Student: LptC, a bacterial lipopolysaccharide transport protein, presents a strand edge with backbone hydrogen bonds to satisfy, beside a greasy surface fringed with charges. How does a 71-residue minibinder meet all three demands?

The target sequence is: MFIAVATGCSGGDENSQSSAERSGTTADKIKVYFTEEGKLQAILYASRIEERDKSTFGWDIDVDFFADNDTIPDGGMVADSGIVKKGRGRRKSEVSVFGNVHLTAPDGTELFSDSLRWNPRAQMIESNSQVKIVRGDEVINGVGFVSDASFKKIRIKKVSGKIEQ

The starting binder is: MKRIRRFKVTATDEDDDKVRLYMIDLTSDKNYQIVIEFDKNSDFPRPIRIARFVAAFLSMLLDEDFKVEVV

The predicted pose of the binder on its target:
Amino acid sequence: MFIAVATGCSGGDENSQSSAERSGTTADKIKVYFTEEGKLQAILYASRIEERDKSTFGWDIDVDFFADNDTIPDGGMVADSGIVKKGRGRRKSEVSVFGNVHLTAPDGTELFSDSLRWNPRAQMIESNSQVKIVRGDEVINGVGFVSDASFKKIRIKKVSGKIEQ
Amino acid sequence: MKRIRRFKVTATDEDDDKVRLYMIDLTSDKNYQIVIEFDKNSDFPRPIRIARFVAAFLSMLLDEDFKVEVV
């Protein structure tokens, strides 16, 4: 029976395949709890984190933030993947996330985009991708944005959506 | 807001599925703690790299300037 011999001939795996599987440091099913004075502040999940050179990659990123209620997060962010690049010398690390990015600010403002980047020097969140911002009854679509981390001042570079609520 | 956070691994444990690293901040007046949990079959990432990944996200969203090193 042909189907019964599905284990075919893998007798010659690529050397690069084997090396790639053993290269770099990886961890799966990462869950990180951050507490301050015994109170939960954040939980980060990633299905995988991988070190590559000066960068750390993560996949299936889910971050929850907790303020005064340790059972209900008051904000968060999800993305398909992300990268943290270590800054040189005294420069701070730079964060980028990609794929189905959905961020929820503490005031309930929601942001949807294909990507965003944290600029630690400017202390700004930026993107050049399509963006949708939902705030109360207001929906704004556009391309590109810049915002502070609290989403109190959001500027969309090219507004393209009609606002309807 | 420029602060250097020095985290030390104070304990590790593991069960059938997971490894856990317990880290405390040695220099903060806020007594920060990080617990990192990952699949036991992982390729054993260095705690400093995981801590930097987390700290970068927290710096973005907590409006604090973290720099993490493990002693």

Tutor: It pairs its third strand with that edge and lays a helix against the greasy surface. All structures and outcomes here are computed predictions, plausible but unconfirmed by measurement. Each variant makes substitutions in the binder, starting from the best design so far, and is judged against it.

Student: Helix residue F53 touches target I49, T56, G58 and V84, and binder L62 touches target F34. Do F to Y at position 53 and L to P at position 62 weaken or strengthen binding?

Tutor: They greatly weaken predicted binding. The binder shifts, the tyrosine misses target G58, and the proline meets target K92 instead of F34. Proline may disrupt the helix, though either substitution could be responsible.

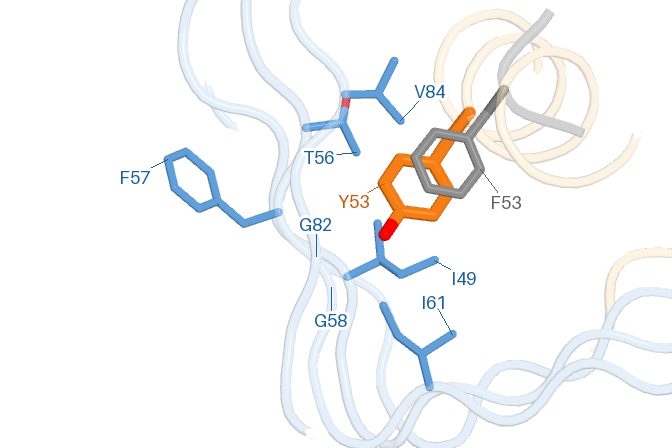
F to Y at position 53 (old side chain gray, new orange), with target residues including I49, T56 and V84 in blue. Dashes in these pictures mark polar contacts in a single prediction; the text counts only contacts that most of the models share.

Student: Strand residue I36 rests on target V32. What does I to D at position 36 do to the grip?

Tutor: It severely weakens the modelled grip, and no reliable bound arrangement emerges. Burying a charge against valine is probably too costly.

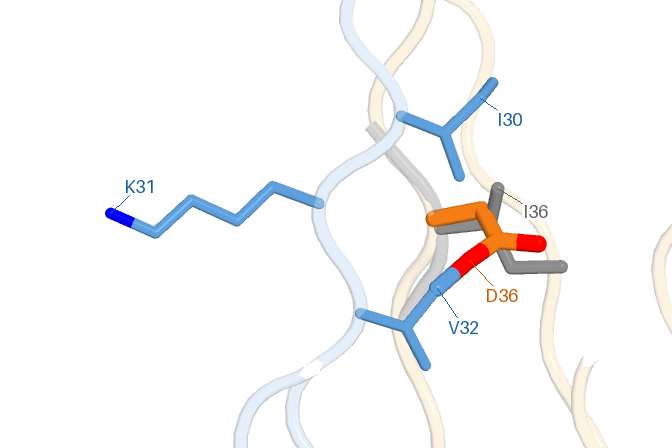
I to D at position 36, beside target I30, K31 and V32.

Student: Helix residue A56 touches target V84. Is A to F at position 56 likely to reinforce the interaction?

Tutor: No, it is predicted to stay much as is. The ring reaches target M77, V95 and W118, but binder F57 loses target V84, perhaps an even trade.

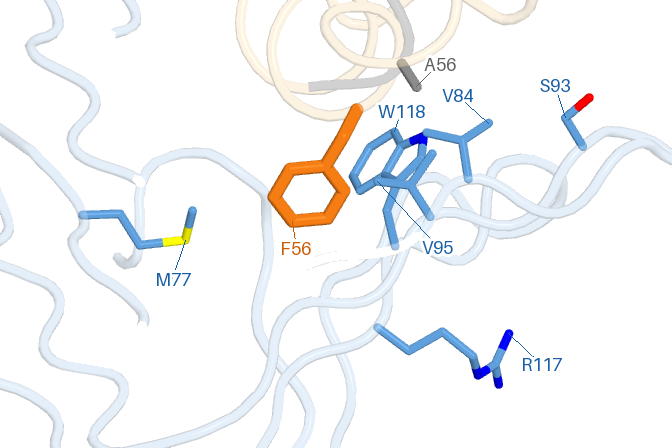
A to F at position 56, near target M77, V95 and W118.

Student: Strand residue I34 contacts target F34, and binder F53 lies over target G58 and its neighbours. Do I to T at position 34 and F to W at position 53 sacrifice strength?

Tutor: Yes, predicted strength falls. Threonine only grazes the target strand, while tryptophan gains target L44 and loses G58. Poorer packing at either position could explain it.

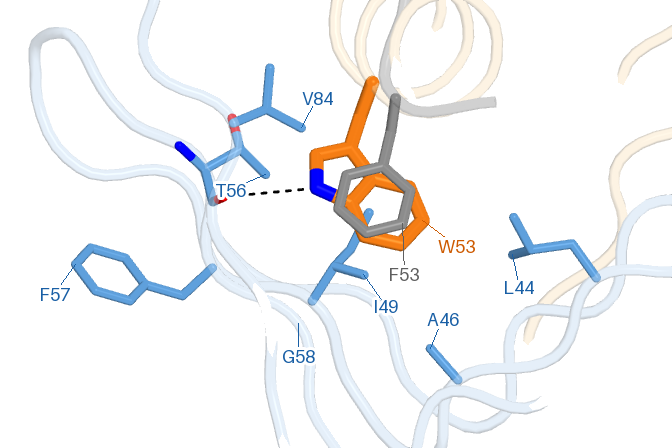
F to W at position 53, near target L44, I49, T56 and V84.

Student: Strand residue E37 lies against target K31 and bonds to its backbone. Is E to G at position 37 deleterious?

Tutor: No, it is predicted to be neutral. The backbone hydrogen bond survives, suggesting the side chain matters little.

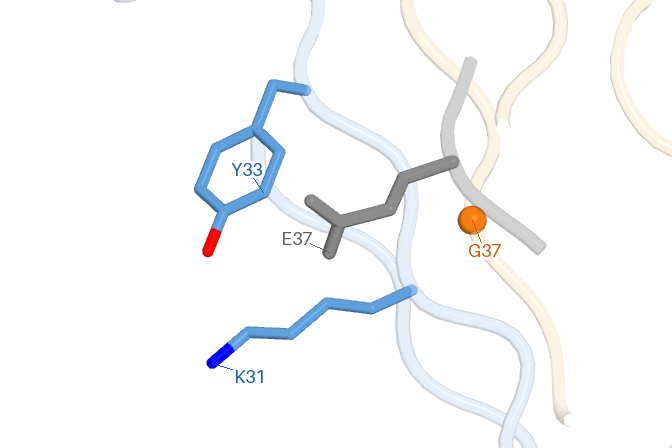
E to G at position 37, beside target K31 and Y33.

Student: The binder's helix residue F57 nestles among target L44, I61, M77, V84, V95 and V97. Does F to H at position 57 favor or disfavor binding?

Tutor: It disfavors predicted binding. Only the contacts with target L44 and V95 remain. The smaller, polar ring probably suits this oily pocket poorly.

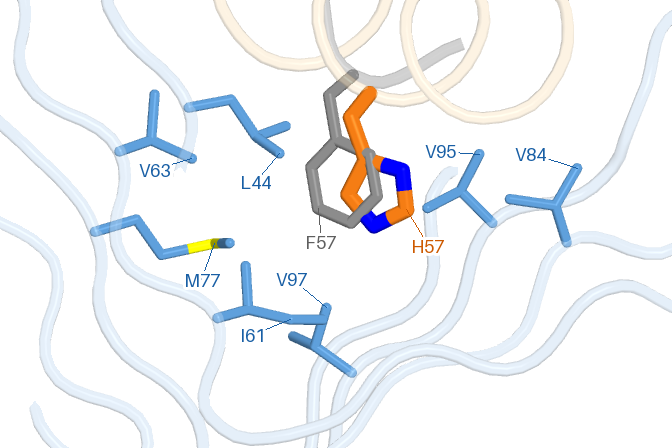
F to H at position 57, among target L44, I61, M77 and V95.

Student: Back at binder A56, beside target V84, does A to W at position 56 weaken or strengthen binding?

Tutor: Neither; predicted binding is steady. Tryptophan touches target V84, S93 and V95, but binder F57 again loses target V84, so bulk here may just redistribute packing.

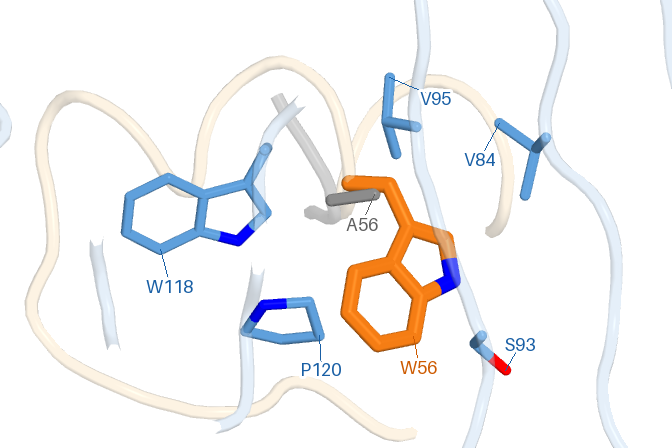
A to W at position 56, near target V84, S93 and V95.

Student: Loop residue D43 shares a backbone hydrogen bond with target T26. How does D to N at position 43 affect the grip?

Tutor: It strengthens the predicted grip, giving a new best design so far. That bond persists, binder F44 gains target T25, and binder N31 hydrogen bonds to target E37. Shedding a negative charge may help the loop settle, though the residue's own contacts don't explain the gain.

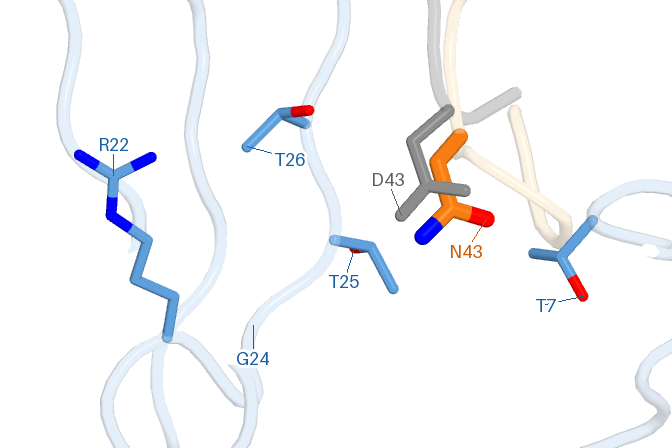
D to N at position 43, beside target G24, T25 and T26.

Student: Helix residue M60 now touches target V95 and W118. Does M to W at position 60 reinforce the interaction?

Tutor: No, the computed interaction is about the same. Tryptophan adds target M77, V97, L116 and I125, so methionine may already supply enough packing.

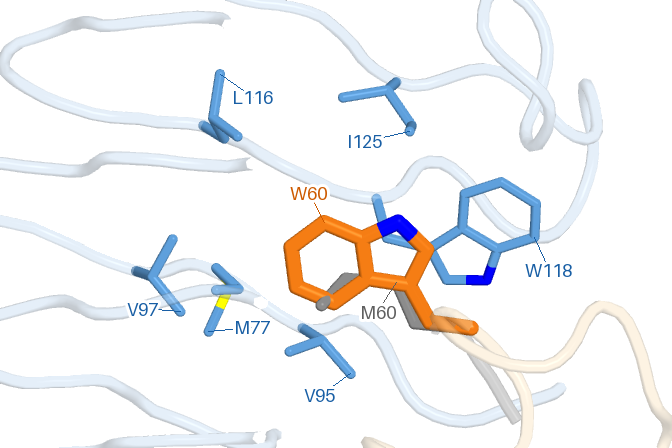
M to W at position 60, among target M77, V95, L116 and W118.

Student: Loop residue K2 touches target Q123 near the like-charged K92, and strand residue F38 touches target A27 and I30. Do K to S at position 2 and F to W at position 38 sacrifice strength?

Tutor: No, predicted strength is preserved. Serine makes no lasting contact, and tryptophan keeps phenylalanine's partners, apparently doing the same job.

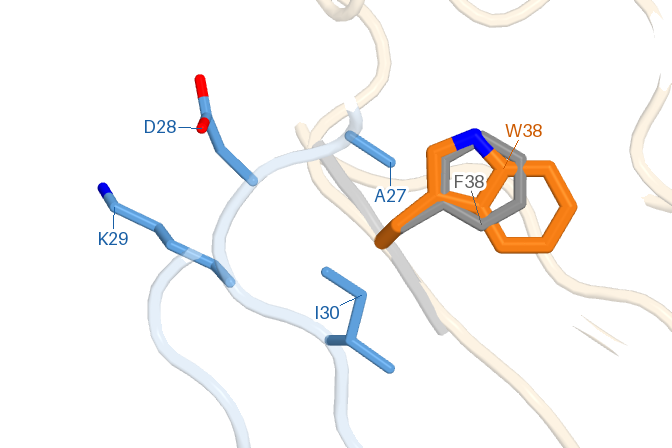
F to W at position 38, beside target A27 and I30.

Student: Loop residue Y32 touches target F34 and E36, and strand residue Q33 pairs with target T35. Are Y to R at position 32 and Q to R at position 33 deleterious?

Tutor: No, they are neutral in the prediction. Those contacts persist, and binder R32 forms a salt bridge with target E36. Binder N31 loses contacts with target E37, possibly offsetting it.

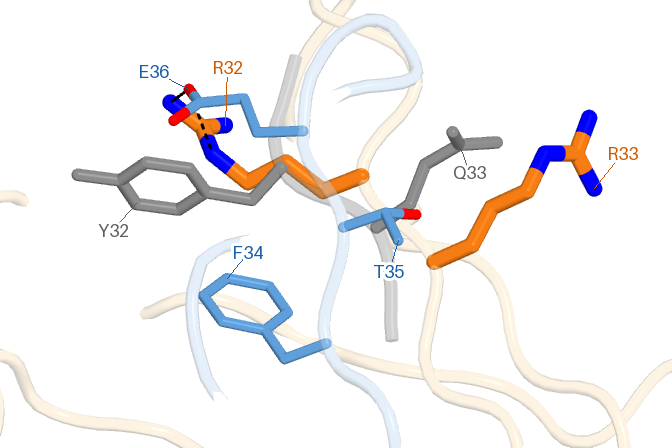
Y to R at position 32 and Q to R at position 33, beside target F34, T35 and E36.

Student: Binder Y32 still touches target F34 and E36, and loop residue F44 lies along target T25, T26 and A27. Do Y to D at position 32 and F to Y at position 44 favor or disfavor binding?

Tutor: They strongly favor predicted binding, and both join the best design so far. Binder D32 hydrogen bonds to the backbone of target E37, despite the negative E36 nearby, and binder Y44 makes a backbone bond with target T26. Binder R5 and F7 reach target F34, with R5 also forming a salt bridge to target E36. The smaller aspartate may make room for them, but neither substitution is tested alone.

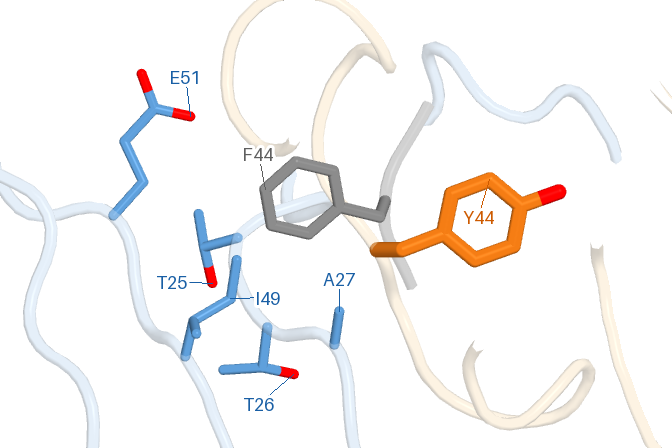
F to Y at position 44, beside target T25, T26 and A27.

Student: Binder E37 pairs with target K31, and helix residue V54 touches target V32. Do E to W at position 37 and V to Y at position 54 weaken or strengthen binding?

Tutor: They sharply weaken predicted binding. Tryptophan adds target Y33 and tyrosine adds target I30 and L44, while binder R5 loses target F34. Tyrosine may crowd the interface, though the blame cannot be separated.

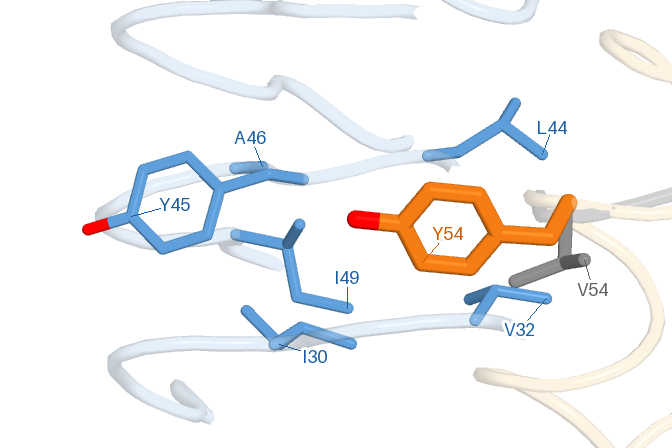
V to Y at position 54, near target I30, V32 and L44.

Student: Binder D32 contacts target E36 and E37, and loop residue P45 rests on target G24, T25 and T26. What do D to R at position 32 and P to L at position 45 do to the grip?

Tutor: They weaken the modelled grip greatly. Arginine bridges to target E36, but binder R5 loses target E36 and F34. Leucine extends to target A27, I49 and E51. The arginines may compete, or the loop may need proline's rigidity.

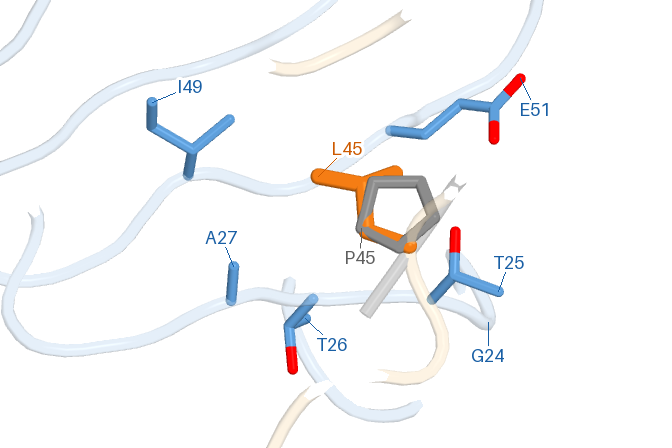
P to L at position 45, near target T25, A27, I49 and E51.

Student: Binder Y44 contacts target T26 and A27, and binder V54 touches target V32. Are Y to I at position 44 and V to Q at position 54 likely to reinforce the interaction?

Tutor: No, they are predicted to undermine it badly. Isoleucine lacks the backbone bond to target T26, and binder R5 and F7 leave target F34. Glutamine bonds to the backbone of target V32 and touches L44. Burying its amide may be costly, but either substitution could contribute.

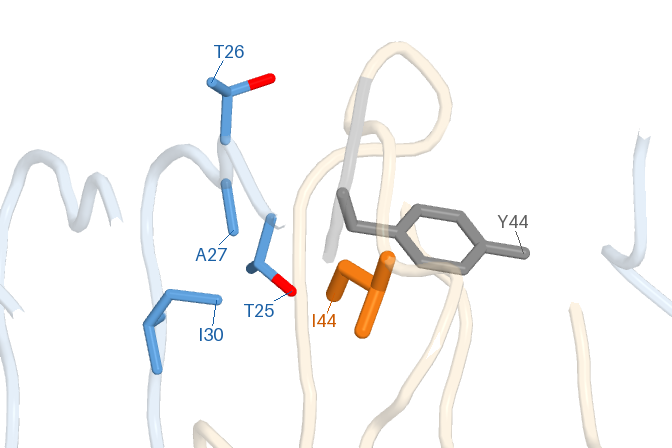
Y to I at position 44, beside target T25, T26 and A27.

Student: Loop residue N31 now has no lasting contact, and binder Q33 pairs with target T35. Do N to G at position 31 and Q to R at position 33 sacrifice strength?

Tutor: No, computed strength holds. Glycine stays unengaged, and arginine keeps the backbone bond, which presumably needs no particular side chain.

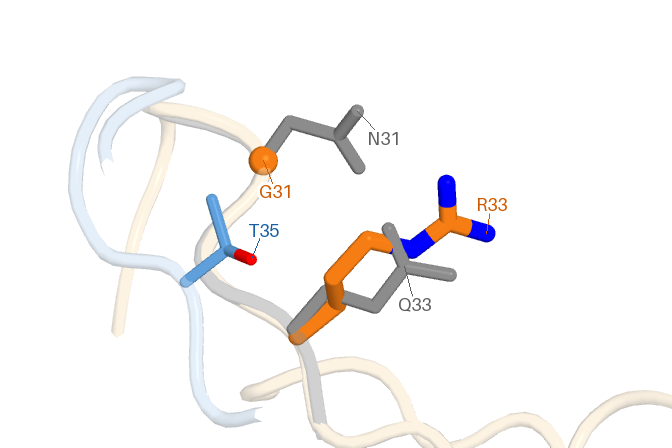
Q to R at position 33 and N to G at position 31, with target T35.

Student: Binder Y44 contacts target T26 and A27, while loop residue V70 has no regular target partner. Are Y to Q at position 44 and V to F at position 70 deleterious?

Tutor: No, the expected effect is neutral. Glutamine merely brushes target T25 and T26, and phenylalanine finds no stable contact. Tyrosine thus seems dispensable, hinting that binder D32 matters more in the earlier gain.

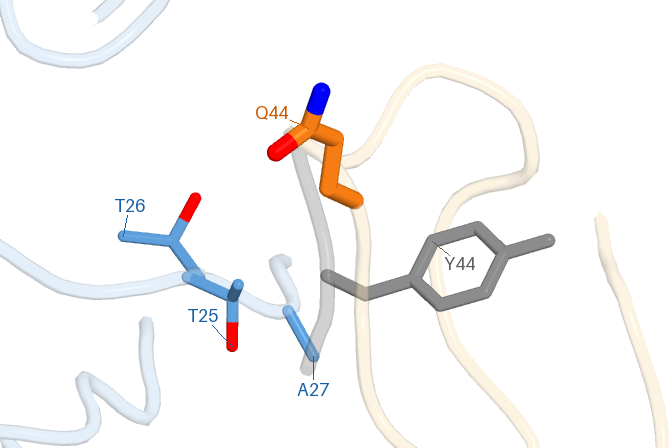
Y to Q at position 44, beside target T25, T26 and A27.

Student: Binder F57 still fills the target pocket that includes M77 and V84. Does F to M at position 57 favor or disfavor binding?

Tutor: Neither, the prediction says. Methionine loses those two but keeps target L44, I61, V95 and V97. Unlike histidine, it is greasy and flexible, which probably suffices.

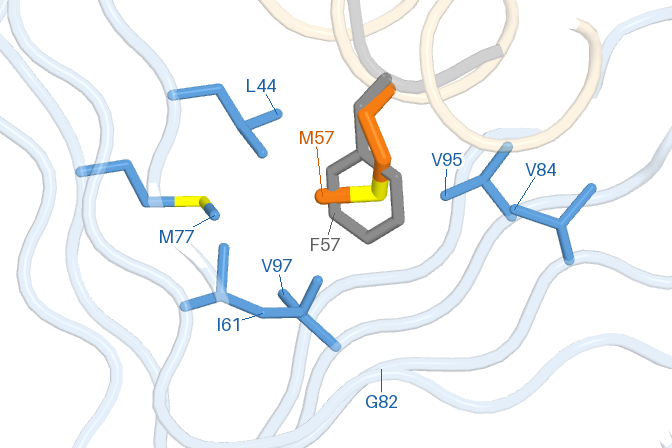
F to M at position 57, among target L44, I61, V95 and V97.

Student: Which design is best overall?

Tutor: The one carrying Y to D at position 32, D to N at position 43 and F to Y at position 44. Its modelled interface is confident, and it is predicted to bind far better than the start.

Its sequence is: MKRIRRFKVTATDEDDDKVRLYMIDLTSDKNDQIVIEFDKNSNYPRPIRIARFVAAFLSMLLDEDFKVEVV

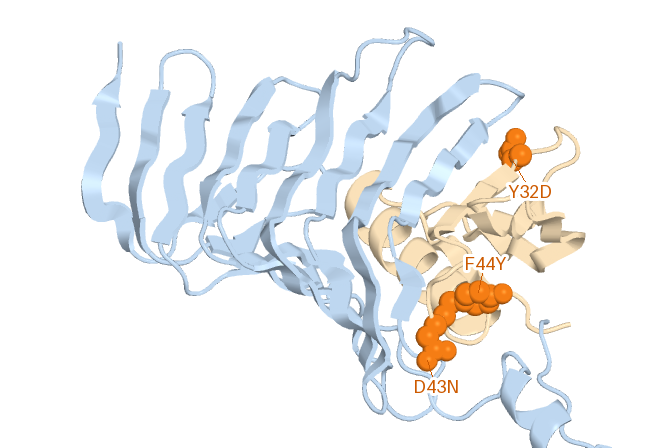
The final complex, with the target pale blue, the binder pale orange and the substituted side chains as orange spheres.

Student: So what does this target want from a binder?

Tutor: The predictions favor a strand whose positions 33, 35, 37 and 39 pair through their backbones with target T35, Y33, K31 and D28, with some side-chain freedom at 33 and 37. Between them, hydrophobic binder I34, I36 and F38 cover target F34, V32 and I30. On the helix, they favor keeping F53, a small nonpolar V54, L62, and a greasy residue at 57, phenylalanine or methionine. Extra bulk at 56 or 60 brings no clear gain.

In the binder's loops, they favor neutral N43, and the best design has P45 and a short D32, with R5 and F7 reaching target F34.

They argue against charge at 36 and a polar ring at 57. Less certainly, since these substitutions come in pairs, they disfavor threonine at 34, leucine at 45, larger or more polar residues at 53 and 54, and proline at 62.